The starting design is a helical minibinder of 91 residues that lies against a DUF4440 domain-containing protein from Roseovarius, mainly through its third and fourth helices. All structures and binding effects described here are computed rather than measured, and may be mistaken.

Target sequence: MADSVTDAIEARSLEFEAAFNAGDSAAVATLYAPDAAILPPGVTRIDGREKIAAFWAGAIESGLADLDLIAAEVIATGDSALDVGTLTLSAPGENGERVVVAAKYVVHWIQIDGIWHLHRDIWNLGQ

Starting design: DEEEEDAEEFFEAIRKLAEKLKDAGDDDEWEEVKEFIESLNLSPEMKEQLEKILDRIIKKAKDDDLPFEELIAAVFFAIAIVLAARRQQQQ

Backbone model:
Amino acid sequence: MADSVTDAIEARSLEFEAAFNAGDSAAVATLYAPDAAILPPGVTRIDGREKIAAFWAGAIESGLADLDLIAAEVIATGDSALDVGTLTLSAPGENGERVVVAAKYVVHWIQIDGIWHLHRDIWNLGQ
Amino acid sequence: DEEEEDAEEFFEAIRKLAEKLKDAGDDDEWEEVKEFIESLNLSPEMKEQLEKILDRIIKKAKDDDLPFEELIAAVFFAIAIVLAARRQQQQ
């Protein structure tokens, strides 16, 4: 039975994982709302799907891979939800080795025409 | 303290590099980018990989008319990840 908001948001997070891990930054951007923003650590916030697609394209081109999102908590009210979780991803290291790092995130989701989209997406390194 | 100061200097250096890359296209500016990359606490292998990644990103931004600044922001995020992971593993 997949009628809970949590289940719907987790399905979208799996779509995010799949798109990122396939290297499809355009598909990643479609999961965001048209007026969404991301807040990556150390940089000024980035607004709008076009710029968000460019950010994720740069991340993929830099060799970030193996994204695994783990939701810990989803709090939903109407067409709005707060999703707090963690993630791991890998990056290129020395001597051809991959390094795995963890981050924690908060995502505000909004529902548009029955479909949940990322609206504000902030993360930083560490668990 | 020393690690905290290094992190602050690193992010400031990244912001300065991003500003220079906005105007990238001239040989003089590319040389400044290369000098900055050489100053990073990365191995020679990683510095070479970074230069190649930046070359690809500049070409992709021009070829696809993409927002260049956001592409570069992602590269610097990736660098920060690698440096953080190495410090954790060396502890």

On the binder's fourth helix, A74 rests against a target helix, while F77 and I81 meet a hydrophobic surface that includes target F55, L64, W123 and L125. Binder R56 and R86 form salt bridges with target E61 and E94, respectively. Each variant is compared with the parent sequence, the best design up to that point.

The first mutation, A84->Y, replaces a fourth-helix alanine that only grazes target L125. When it comes to this change, predicted binding gets better. The tyrosine lies against L125, probably because its ring spans a gap that a methyl group cannot. Binder I81 loses touch with target L89, but Y84 is kept.

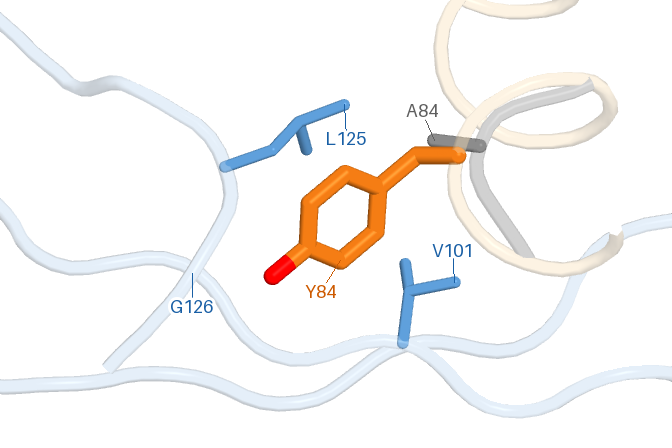
A84->Y beside target V101, L125 and G126, with the old side chain gray, the new one orange and target residues blue. The close-ups each come from a single predicted structure, whose polar contacts are dashed; a bond that most other predictions lack is treated as absent in the text.

In the first helix, A18->Q alters a residue with no steady target contact. Its effect on predicted binding is positive. Glutamine reaches target V43, suggesting that its length extends the interface. Elsewhere, binder I81 gains target A91, and binder E45 loses its hydrogen bond to the backbone of target N95. Q18 joins the parent sequence.

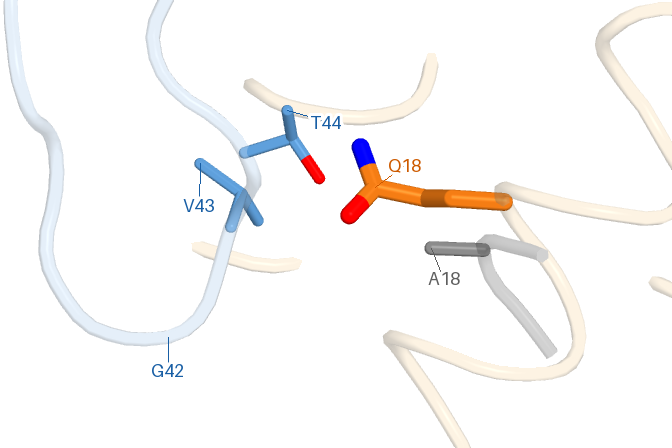
A18->Q with target G42, V43 and T44.

M46->R exchanges a third-helix methionine that rests on target G93 and E94. Put simply, the binder is expected to hold less tightly. Arginine keeps E94 without forming a salt bridge and loses G93, while binder I81 leaves target A91. Methionine may fit this stretch better than a charged group does, and it stays.

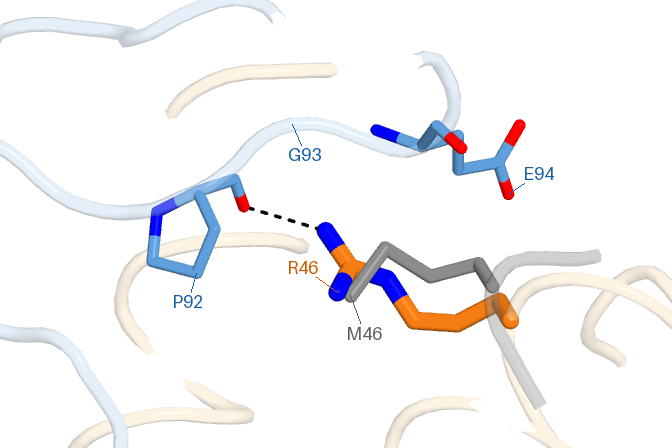
M46->R with target P92, G93 and E94.

Y84->F removes the hydroxyl from the ring lying against target L125. Here, predicted binding stays about where it was. Phenylalanine retains L125 and adds target G126, so the ring, rather than the hydroxyl, appears to supply the benefit. The parent sequence keeps tyrosine.

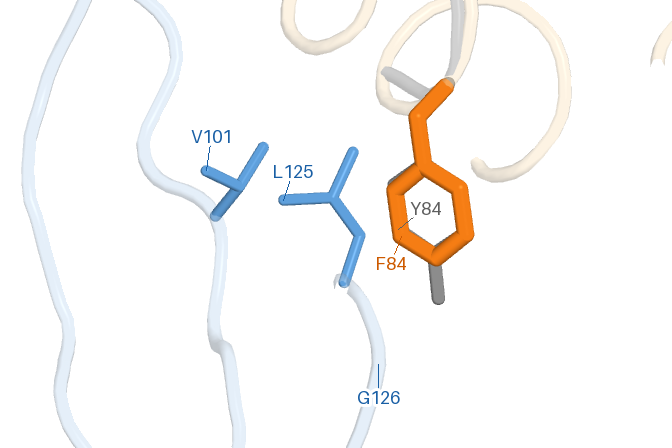
Y84->F with target V101, L125 and G126.

One helical turn earlier, A80->Y replaces another alanine that scarcely reaches target L125. The modelled effect on binding is favorable. The new ring contacts both P41 and L125 of the target, plausibly burying more nonpolar surface. Binder F77 also gains L125, and binder V82 meets target E94, although binder S43 loses a hydrogen bond to that glutamate. Y80 is carried forward.

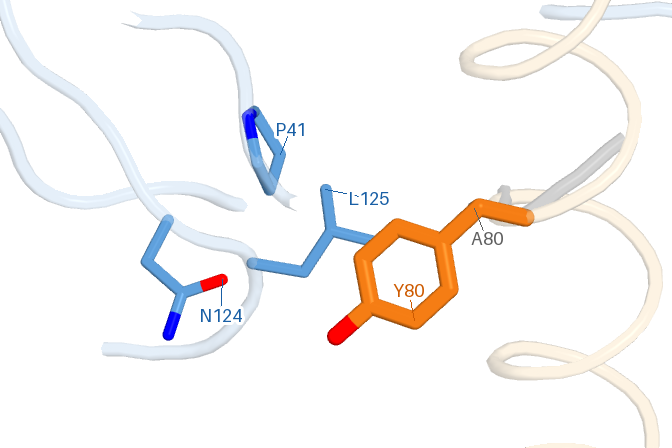
A80->Y with target P41, N124 and L125.

F77->W enlarges the fourth-helix ring seated among target P41, F55, L64, W123 and L125. In short, the variant is predicted to bind less tightly. Tryptophan picks up target W56 and L89 but gives up L125, and binder I81 loses target A91. The larger ring may disturb an already close fit, so F77 remains.

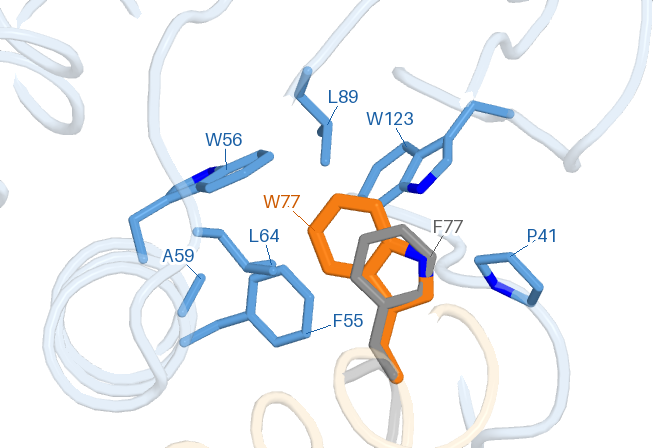
F77->W with target P41, F55, W56, A59, L64, L89 and W123.

Q49->E puts a negative charge on the third helix, where glutamine brushes target P92 and G93. With this mutation, computed binding is essentially unchanged. Glutamate makes no lasting contact, which suggests that there is little to lose here. It is not adopted.

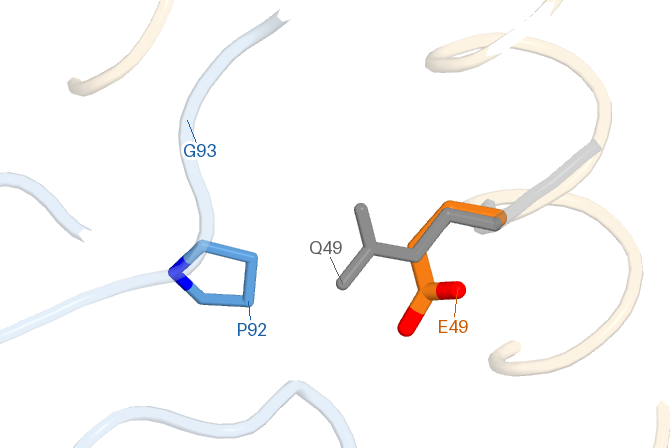
Q49->E with target P92 and G93.

A74->G deletes the fourth-helix methyl group nestled against target F55, G58 and A59. The predicted effect on binding is negative. Glycine only skims those residues, and although binder L71 and V75 now meet target G58, binder F77 loses target L125. In this parent sequence the methyl may help seat the helix, and alanine is retained.

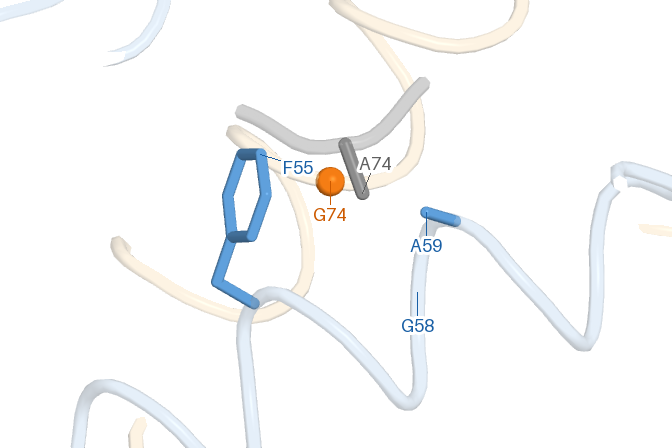
A74->G with target F55, G58 and A59.

Q49->K places a positive charge where glutamine lightly touches target P92 and G93. Simply put, the binder is expected to hold much as before. Lysine merely grazes these residues and target G96, apparently finding no partner for its charge, and is not kept.

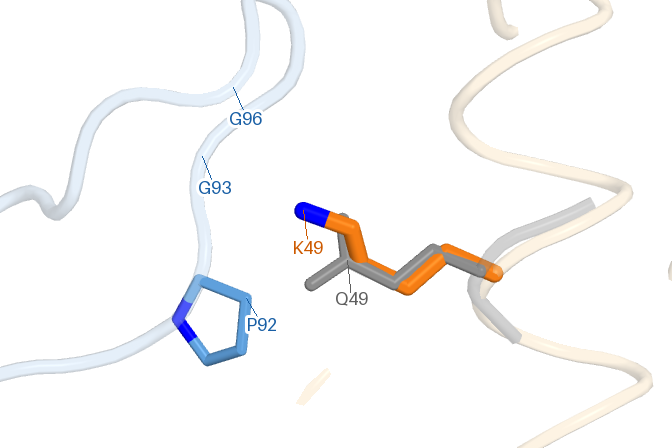
Q49->K with target P92, G93 and G96.

Q49->V swaps the same glutamine, at the fringe of target P92 and G93, for a short hydrophobic residue. As for predicted binding, it hardly moves. Valine has no steady contact, and three such different substitutions together imply a peripheral position. Q49 stays.

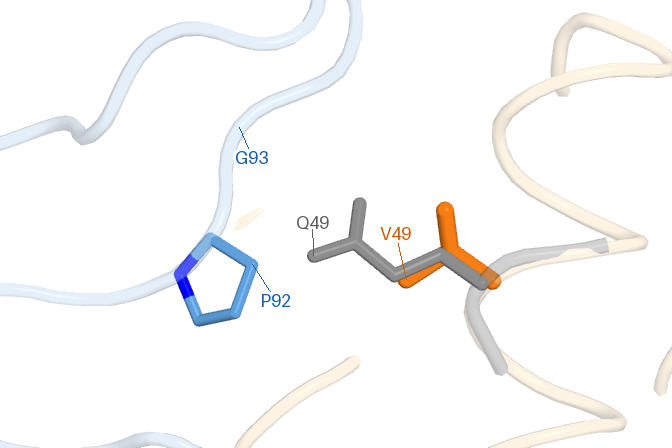
Q49->V with target P92 and G93.

The next variant combines L66->M, in the loop before the fourth helix, with E70->A and A78->H within that helix. In the parent sequence, L66 grazes target A54 and A57, E70 lies against target I46, K51, A54 and F55, and A78 just reaches target S62 and L64. Their joint effect on predicted binding is positive, and all three are carried forward.

M66 settles onto target A54 and A57, while A70 keeps only K51 and A54. H78 contacts target S62, L64 and P92, hydrogen bonding to the S62 side chain and the backbones of S62 and P92. Binder E69 gains a salt bridge with target K51, and binder Q18 a hydrogen bond to the backbone of target T44. Histidine's bridging of two target segments is an attractive explanation, but no variant separates the three contributions.

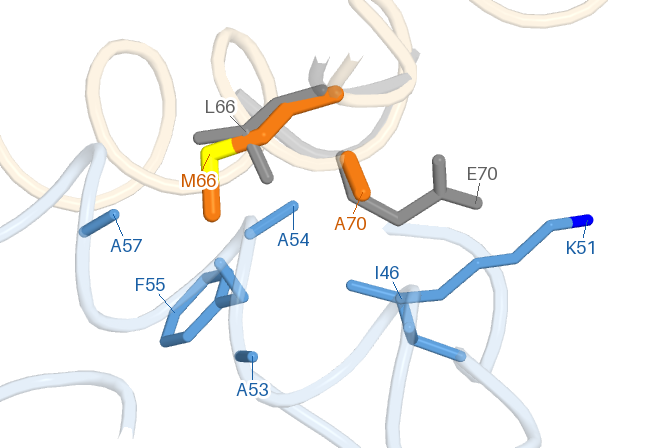
E70->A and L66->M with target I46, K51, A53, A54, F55 and A57.

A74->G recurs in the new parent sequence, where alanine still sits against target F55, G58 and A59. Put plainly, the variant is predicted to bind about as tightly as its parent. Glycine again makes only glancing contact, so the local packing does not explain the different outcome. Perhaps the newly acquired contacts nearby make the methyl dispensable. A74 is kept.

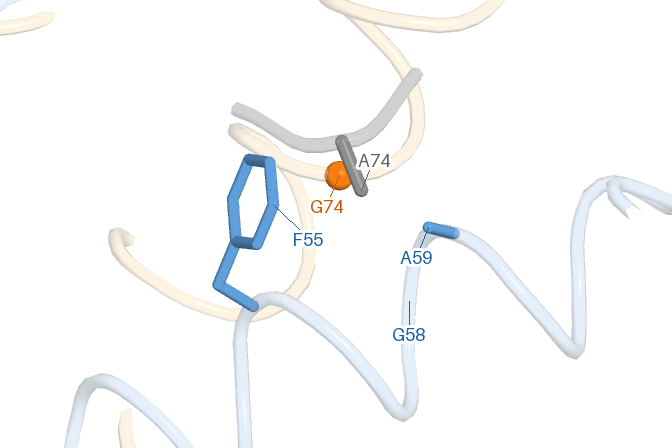
A74->G in the later parent sequence, with target F55, G58 and A59.

V75->L lengthens a fourth-helix residue in faint contact with target S62. In this case, modelled binding remains about level. Leucine also only brushes S62, so its extra carbon seems to bury little, and binder I57 and I81 lose some contacts. Valine stays.

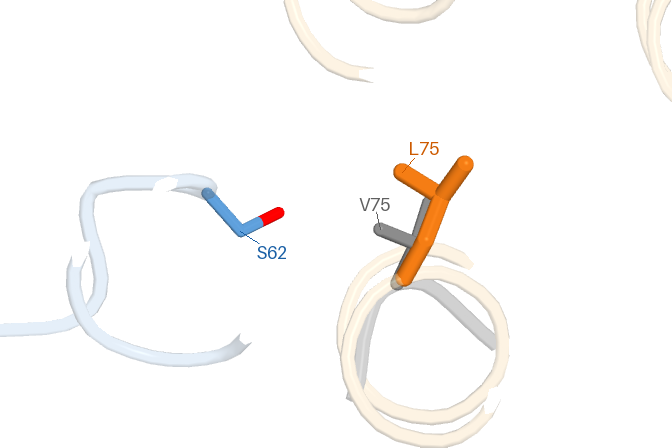
V75->L with target S62.

K60->M removes the charge from a third-helix residue lying along target A57 and E61. The computed effect on binding is neutral. Methionine preserves both contacts, suggesting that lysine contributes mainly through its aliphatic stem. The mutation is not adopted.

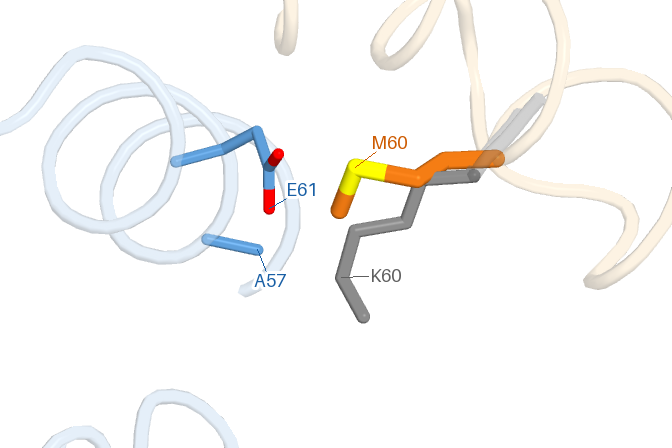
K60->M with target A57 and E61.

F11->Q replaces the first-helix ring that covers target G42. In brief, the binder is expected to hold about as well as before. Glutamine hardly reaches G42, but binder I14, Q18 and Y80 gain contacts along that target loop, while binder F77 and I81 lose target L125. These shifts may offset one another, and F11 is retained.

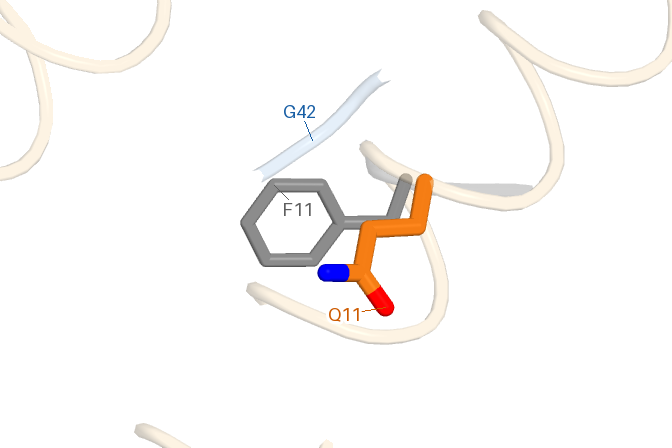
F11->Q with target G42.

E45->Q neutralizes a third-helix glutamate that skims target N95. When it comes to this substitution, predicted binding is little changed. Glutamine makes fuller contact with N95, but binder L42 loses target E94 and binder I81 loses target L125, possibly cancelling any gain. E45 stays.

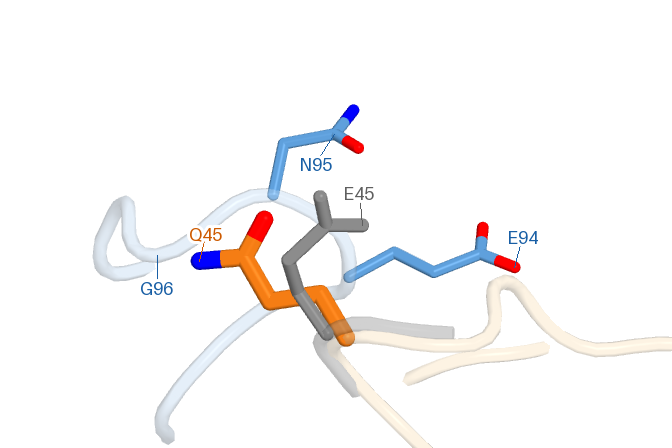
E45->Q with target E94, N95 and G96.

The best design overall carries A18->Q, L66->M, E70->A, A78->H, A80->Y and A84->Y. It is predicted to bind far better than the starting design, and its interface is modelled with confidence.

Final design: DEEEEDAEEFFEAIRKLQEKLKDAGDDDEWEEVKEFIESLNLSPEMKEQLEKILDRIIKKAKDDDMPFEALIAAVFFHIYIVLYARRQQQQ

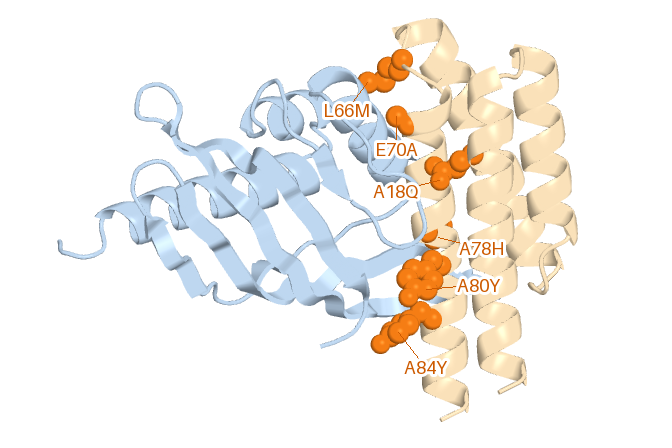
The final complex, with the target pale blue, the binder pale orange and the side chains that differ from the start as orange spheres.

Against this target, the predictions favor an interface carried by the binder's fourth helix. F77 and I81 occupy the hydrophobic surface around target L64, and aromatic rings at binder positions 80 and 84 extend the coverage over target P41 and L125, with tyrosine or phenylalanine serving about equally at 84. Glutamine at binder position 18 adds reach to the target loop at V43 and T44. Binder M66, A70 and H78 are favored as a set, pairing nonpolar contact along the target helix with hydrogen bonds to target S62 and P92.

The predictions disfavor tryptophan in place of binder F77 and arginine in place of M46. Alanine is the safer residue at 74, since glycine is harmful in one background and merely tolerated in another. The substitutions tried at binder positions 11, 45, 49, 60 and 75 make little difference. Every single mutation that improves predicted binding replaces an alanine falling short of the target with a side chain long enough to reach it.